The binder covered a surface of Cysteine protease immunity 1 formed by strands, their connecting loops and neighbouring helices, where exposed hydrophobic side chains lay among charged ones. All structures and binding outcomes described here were computed, and none came from an assay.

Target sequence: MGIVFTNHNIDLLSVEFDEITKNCNYTFSVDGETAIFTARISIIRNIKGIKYSEELDKFIMSIMPLQPKVSKILGGVTWDCICGKEVGFPVRLIGK

Starting binder sequence: SEEEDERIFQELVRILEPIVDKIAKRIVKESPNASEKELDELFAKYLEEELEKRGVNTAWFGDQFERLAETITEIFYKRFKELKGAQ

The two are predicted to dock like this:
Amino acid sequence: MGIVFTNHNIDLLSVEFDEITKNCNYTFSVDGETAIFTARISIIRNIKGIKYSEELDKFIMSIMPLQPKVSKILGGVTWDCICGKEVGFPVRLIGK
Amino acid sequence: SEEEDERIFQELVRILEPIVDKIAKRIVKESPNASEKELDELFAKYLEEELEKRGVNTAWFGDQFERLAETITEIFYKRFKELKGAQ
């Protein structure tokens, strides 16, 4: 049973990137409750992307009307973190 | 389910095809003699630009990223060769 989170506050609290494994650990807050999901940074013929774990994909899809917006913010924050650029956490993904 | 995943994949491909076509036309016009390495670089660059205009990036591809990236690259090369052959 999926829950639509459009009326909830969802923040990205941190991104932890392992340069060796190319794994990213994302820590989210959903109305104050912590959820941790993973992804892997992947490059296919110069196209850079983030391959979500199955669990992360299910989480993102559960907020489906806003999924493109959330994915854009997630992608941007991830690249900034990988490049060593300072990111002001928490990053609000949904809510206000 | 595998059937739902396949439908989502095919829908994403269908949405991306006109974007890939636009990029192929641009590269044929601007860099018709680009090497394969240059084509990979240009396709990735212009794909990023086109997705940005639409308010998305490749994170939008989700767990389908690798398969989608490979598929649209194949579509790009096929379209690029077709356009070059028509010149």

The 87-residue minibinder met this surface through helices 2 and 3 and the loop between them. Each mutant was built on the running best and replaced it only if it ranked higher. Residues belong to the binder unless assigned to the target.

The predicted effect of p.Leu12Lys was improved target engagement relative to the starting design. Neither side chain at this helix 1 position touched the target steadily, so the contacts left the gain unexplained. The swap was carried forward.

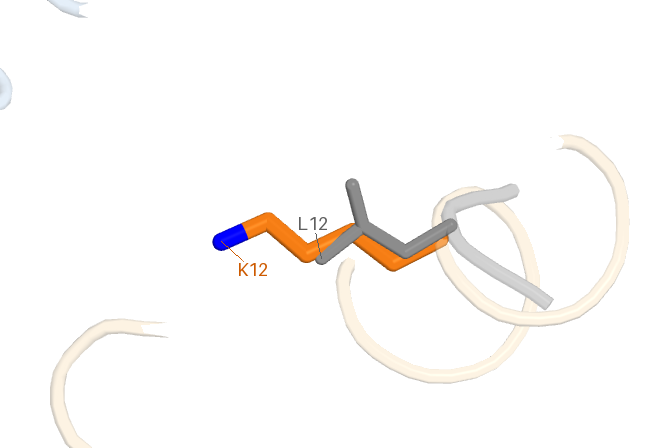
The p.Leu12Lys swap, with the old side chain gray and the new one orange; target residues, blue in other close-ups, were too distant to draw. Only one of the repeated predictions is pictured each time, with dashes for its possible hydrogen bonds; some don't hold up in repeat predictions, and the text doesn't count them.

When p.Glu70Lys was made, the binder was predicted to bind worse. On helix 3, Glu70 had only grazed target Ile44, whereas lysine packed against it. This closer contact did not explain the decline, and glutamate stayed.

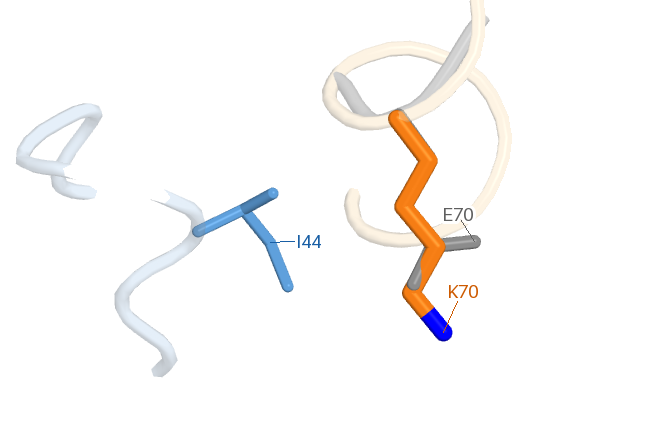
The p.Glu70Lys swap beside target Ile44.

With p.Glu4Leu + p.Asp63Lys in place, the modelled binder appeared to outbind the running best. In the loop, Asp63 had lain near the like-charged target Asp57. Lysine kept the packing against target Tyr52 and Asp57, and added a backbone hydrogen bond to the latter and a salt bridge to target Glu54. Replacing repulsion with attraction plausibly helped, although position 4, away from the interface, was not tested separately. Both swaps were kept.

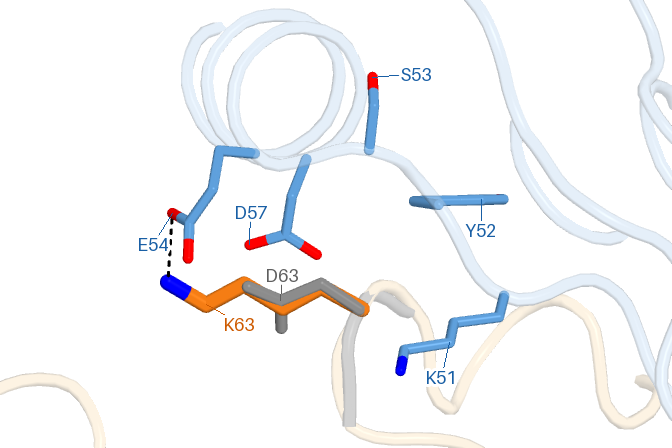
The p.Asp63Lys swap with target Tyr52, Glu54 and Asp57.

Following p.Asp40His + p.Glu41Ile + p.Glu52Asp + p.Glu66Ile, expected affinity fell sharply, and the binder could not be placed reliably. Glu66 on helix 3 had formed salt bridges with target Arg40 and Lys51 and a hydrogen bond with target Ser42. Isoleucine could supply none of these, though the three helix 2 swaps may also have contributed.

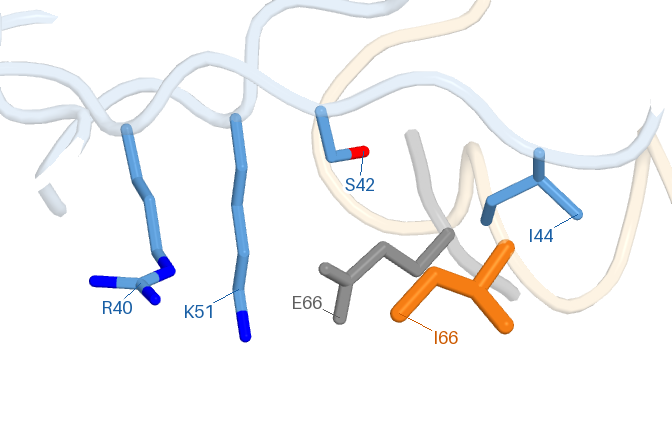
The p.Glu66Ile swap with target Arg40, Ser42, Ile44 and Lys51.

Computed engagement for p.Ile15Val + p.Asp40Asn + p.Ile75Met + p.Gln87Asn was comparable to the running best. Helix 2 lost the salt bridges from Asp40 and Glu36 to target Arg45, suggesting that they contributed little. The other swapped positions made no lasting contact.

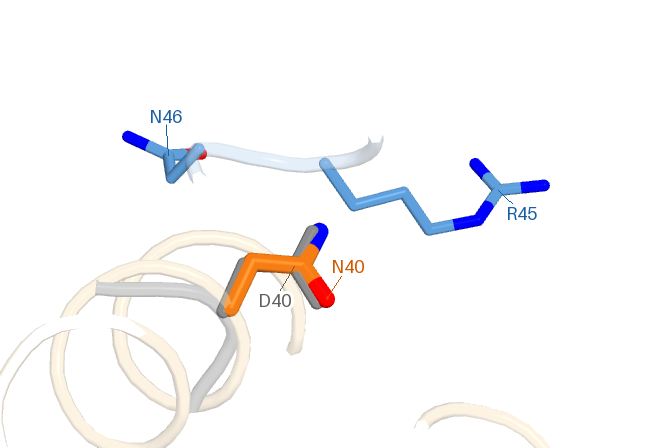
The p.Asp40Asn swap beside target Arg45 and Asn46.

When p.Ser35Thr was introduced, the binder was expected to bind about equally well. This loop position lay clear of the target with either small hydroxyl side chain.

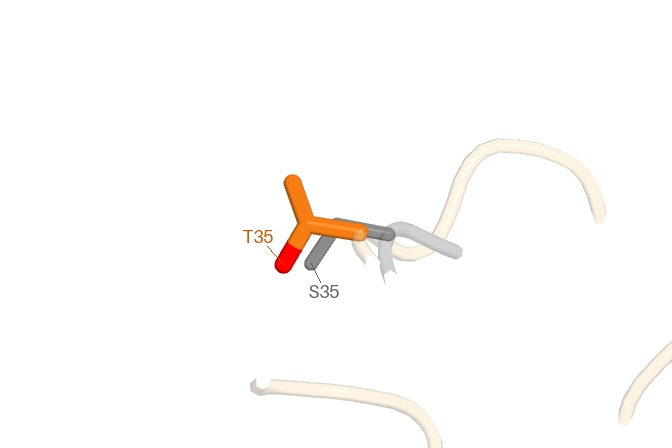
The p.Ser35Thr swap, with no target residue near enough to draw.

With p.Ile8Met in place, the binder appeared to match the running best in predicted affinity. Methionine on helix 1 rested against target Met61, which isoleucine had only brushed, but brought no evident benefit.

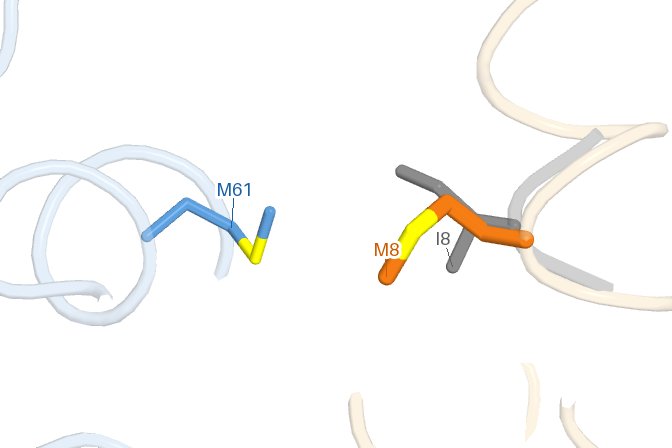
The p.Ile8Met swap beside target Met61.

After p.Ile8Phe + p.Ser35Thr + p.Val56Met + p.Glu70Lys, predicted affinity increased. Phe8 packed against target Met61 and Leu66; Lys12 now also reached that leucine, and Trp60 hydrogen-bonded to its backbone. Met56 in the loop retained contact with target Pro68, as did Lys70 with target Ile44, while Thr35 stayed clear. Broader hydrophobic coverage by the aromatic ring offered a plausible explanation, but no swap could be credited individually. All four were carried forward, including the one that had been unfavorable alone.

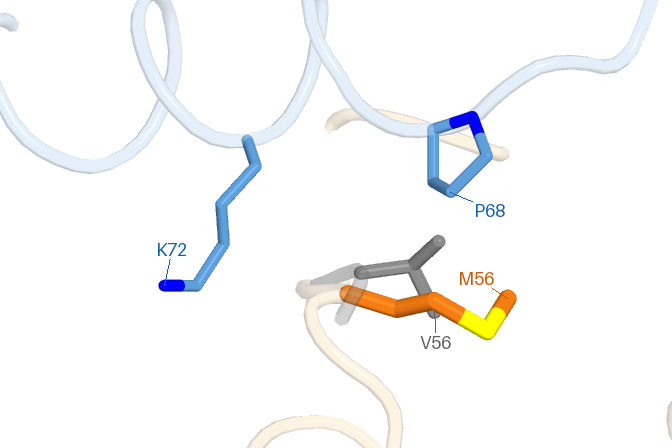
The p.Val56Met swap with target Pro68 and Lys72.

The effect of p.Glu36Ser + p.Glu52Gly on modelled engagement was negligible. Helix 2 gave up salt bridges to target Arg45 and Lys72, while Thr73 gained packing against that arginine. Such surface ion pairs compete with water, which may have limited their value.

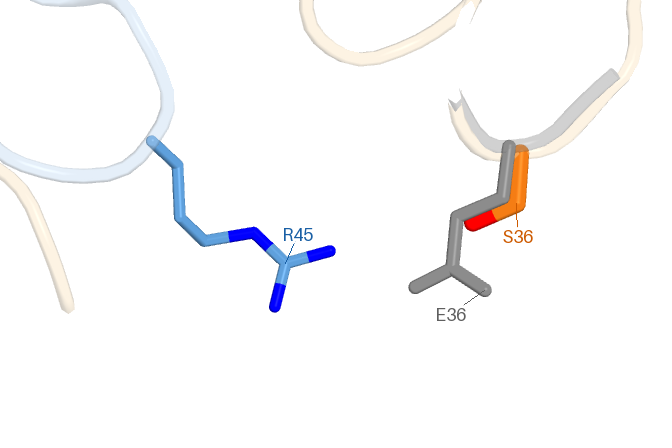
The p.Glu36Ser swap beside target Arg45.

When p.Ala59Leu was made, the binder was computed to bind worse. This loop alanine had sat against target Ser71. Leucine preserved its backbone hydrogen bond to target Tyr52 and reached target Ile50, Leu74, Gly75 and Trp79. However, Asn57 lost its packing against target Lys72, and Glu66 its salt bridge to target Arg40, suggesting that the added bulk shifted the surrounding interface.

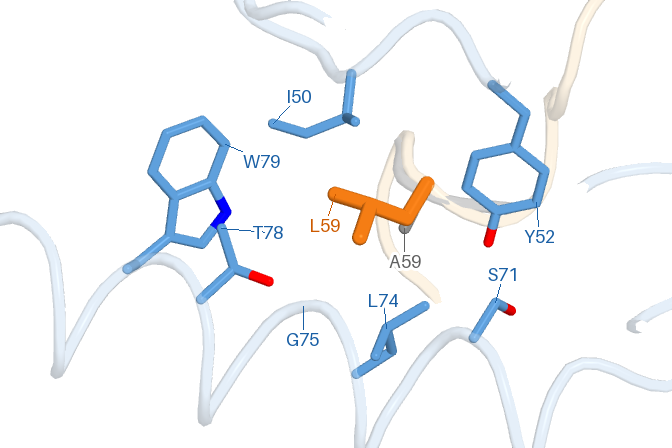
The p.Ala59Leu swap among target Ile50, Tyr52, Ser71, Leu74 and Trp79.

With p.Glu30Asp + p.Glu52Asp + p.Phe65His + p.Ile75Met in place, the modelled binder appeared to underperform the running best. On helix 3, His65 hydrogen-bonded to the backbone of target Ser42 but lost phenylalanine's packing against target Ile44, Ile47 and Lys48. The Lys12 contact and Trp60 hydrogen bond with target Leu66 also disappeared. Since Asp52 still paired with target Lys72 and positions 30 and 75 lay outside the interface, the smaller, more polar ring was the likeliest cause.

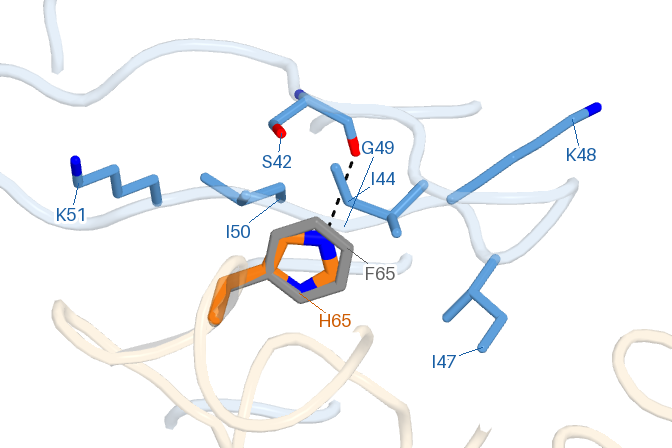
The p.Phe65His swap with target Ser42, Ile44, Ile47 and Gly49.

In the case of p.Ala59Lys + p.Tyr77Leu, expected affinity dropped steeply. Lys59 lost alanine's contacts with target Tyr52 and Ser71, and Phe8 and Lys12 left target Leu66. Position 77 on helix 3 merely skimmed target Arg45 before and after. As with leucine, a large residue at position 59 seemed to disturb the fit.

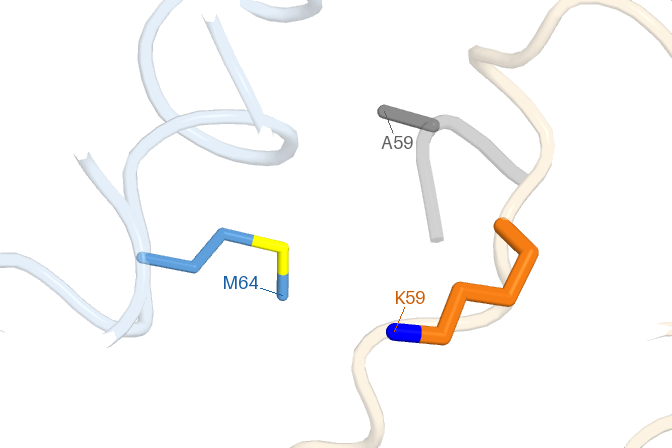
The p.Ala59Lys swap near target Met64, with the old binder laid onto the new pose.

Predicted engagement for p.Asp40Pro + p.Glu66Phe was greatly reduced, and no dependable binding arrangement emerged. Phenylalanine could not reproduce the polar bonds of Glu66, while proline removed the charge facing target Arg45 and may have distorted helix 2. Their effects could not be separated.

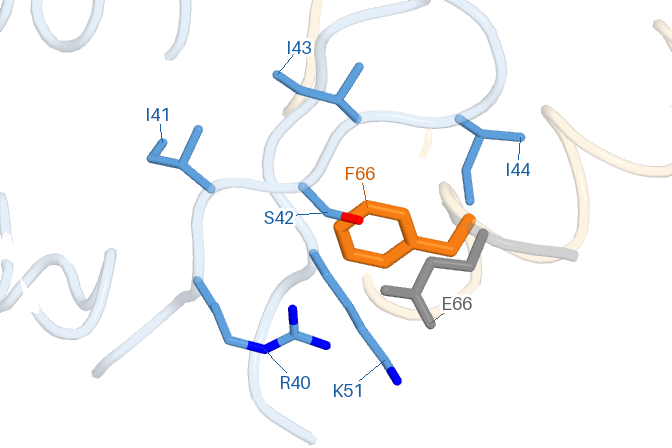
The p.Glu66Phe swap near target Arg40, Ser42 and Lys51, with the mutant laid onto the earlier pose.

When p.Asp40Asn + p.Glu66Asp was introduced, the binder was predicted to bind about as well. Salt bridges to target Arg45 and Arg40 were lost, but Asp66 still bonded to target Ser42 and Lys51. A shorter acid therefore seemed sufficient here.

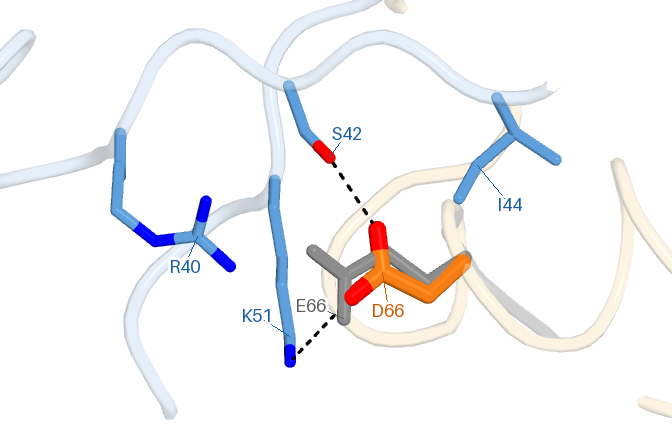
The p.Glu66Asp swap with target Arg40, Ser42, Ile44 and Lys51.

With p.Glu11Arg + p.Lys12Thr in place, computed binding fell far below the running best. Glu11 had brushed target Leu66 and Lys12 had packed against it, but neither replacement held any contact. Phe8 also lost its packing against target Met61 and Leu66, suggesting that one or both swaps loosened helix 1 from this patch.

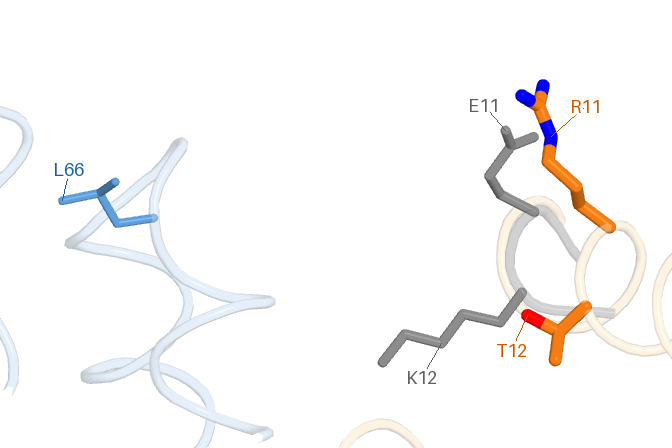
The p.Glu11Arg + p.Lys12Thr swaps beside target Leu66.

After p.Glu36Arg, expected affinity stayed about level. A salt bridge from helix 2 to target Arg45 gave way to neighbouring positive charges, again implying that this pairing mattered little.

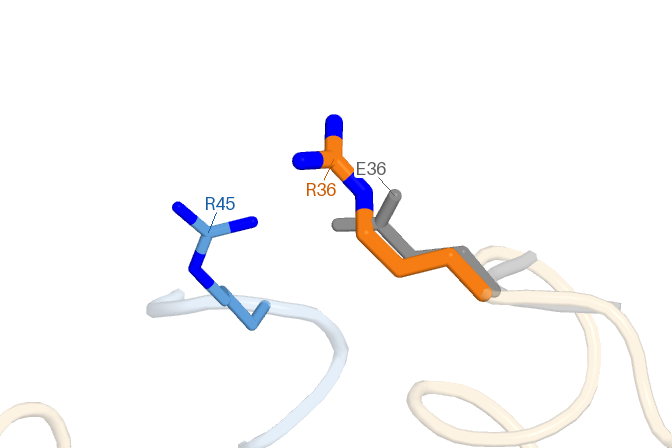
The p.Glu36Arg swap beside target Arg45.

The modelled effect of p.Leu47Trp + p.Asn57Ser was reduced engagement. On helix 2, tryptophan scarcely reached target Ile47, against which leucine had packed, and Ala44 lost the same partner, although Ile72 gained it. In the loop, Ser57 still touched target Lys72 but lacked asparagine's hydrogen bond to its backbone. Either poorer packing or the missing bond could have been responsible.

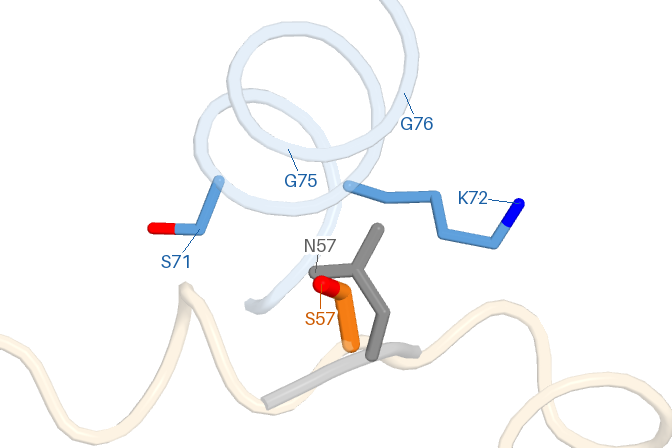
The p.Asn57Ser swap with target Ser71, Lys72, Gly75 and Gly76.

The best design overall was p.Glu4Leu + p.Ile8Phe + p.Leu12Lys + p.Ser35Thr + p.Val56Met + p.Asp63Lys + p.Glu70Lys. It ranked far above the start in predicted binding, and its interface was modelled with confidence.

Final binder sequence: SEELDERFFQEKVRILEPIVDKIAKRIVKESPNATEKELDELFAKYLEEELEKRGMNTAWFGKQFERLAKTITEIFYKRFKELKGAQ

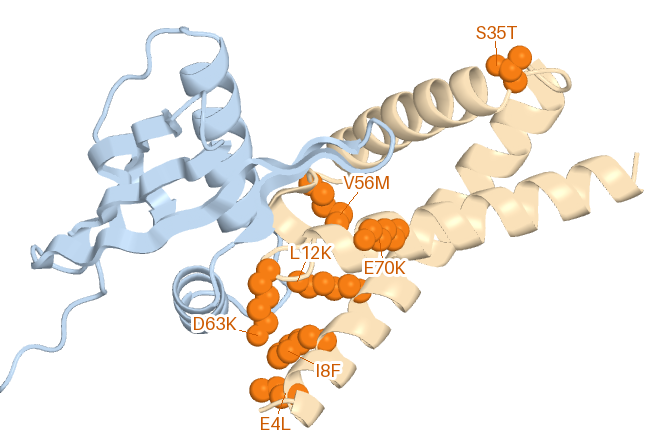
The final complex, with the target pale blue, the binder pale orange and side chains differing from the start as orange spheres.

Taken together, and allowing for swaps tested only in groups, the predictions favored a hydrophobic centre in which Phe65 and Leu47, alongside Phe43 and Ala69, covered the patch at target Ile44 and Ile47. Next to it, they favored an acid at position 66 facing target Ser42 and Lys51. The preferred loop held a small residue at 59, asparagine at 57 to reach the target backbone, and lysine at 63 opposite target Glu54 and Asp57. On helix 1, the favored combination placed Phe8, Glu11 and Lys12 at the patch formed by target Met61 and Leu66. The salt bridges from positions 36, 40 and 52 appeared dispensable. The predictions weighed against bulk at 59 and, less separably, against a hydrophobic residue at 66, a polar ring at 65 and an oversized side chain at 47.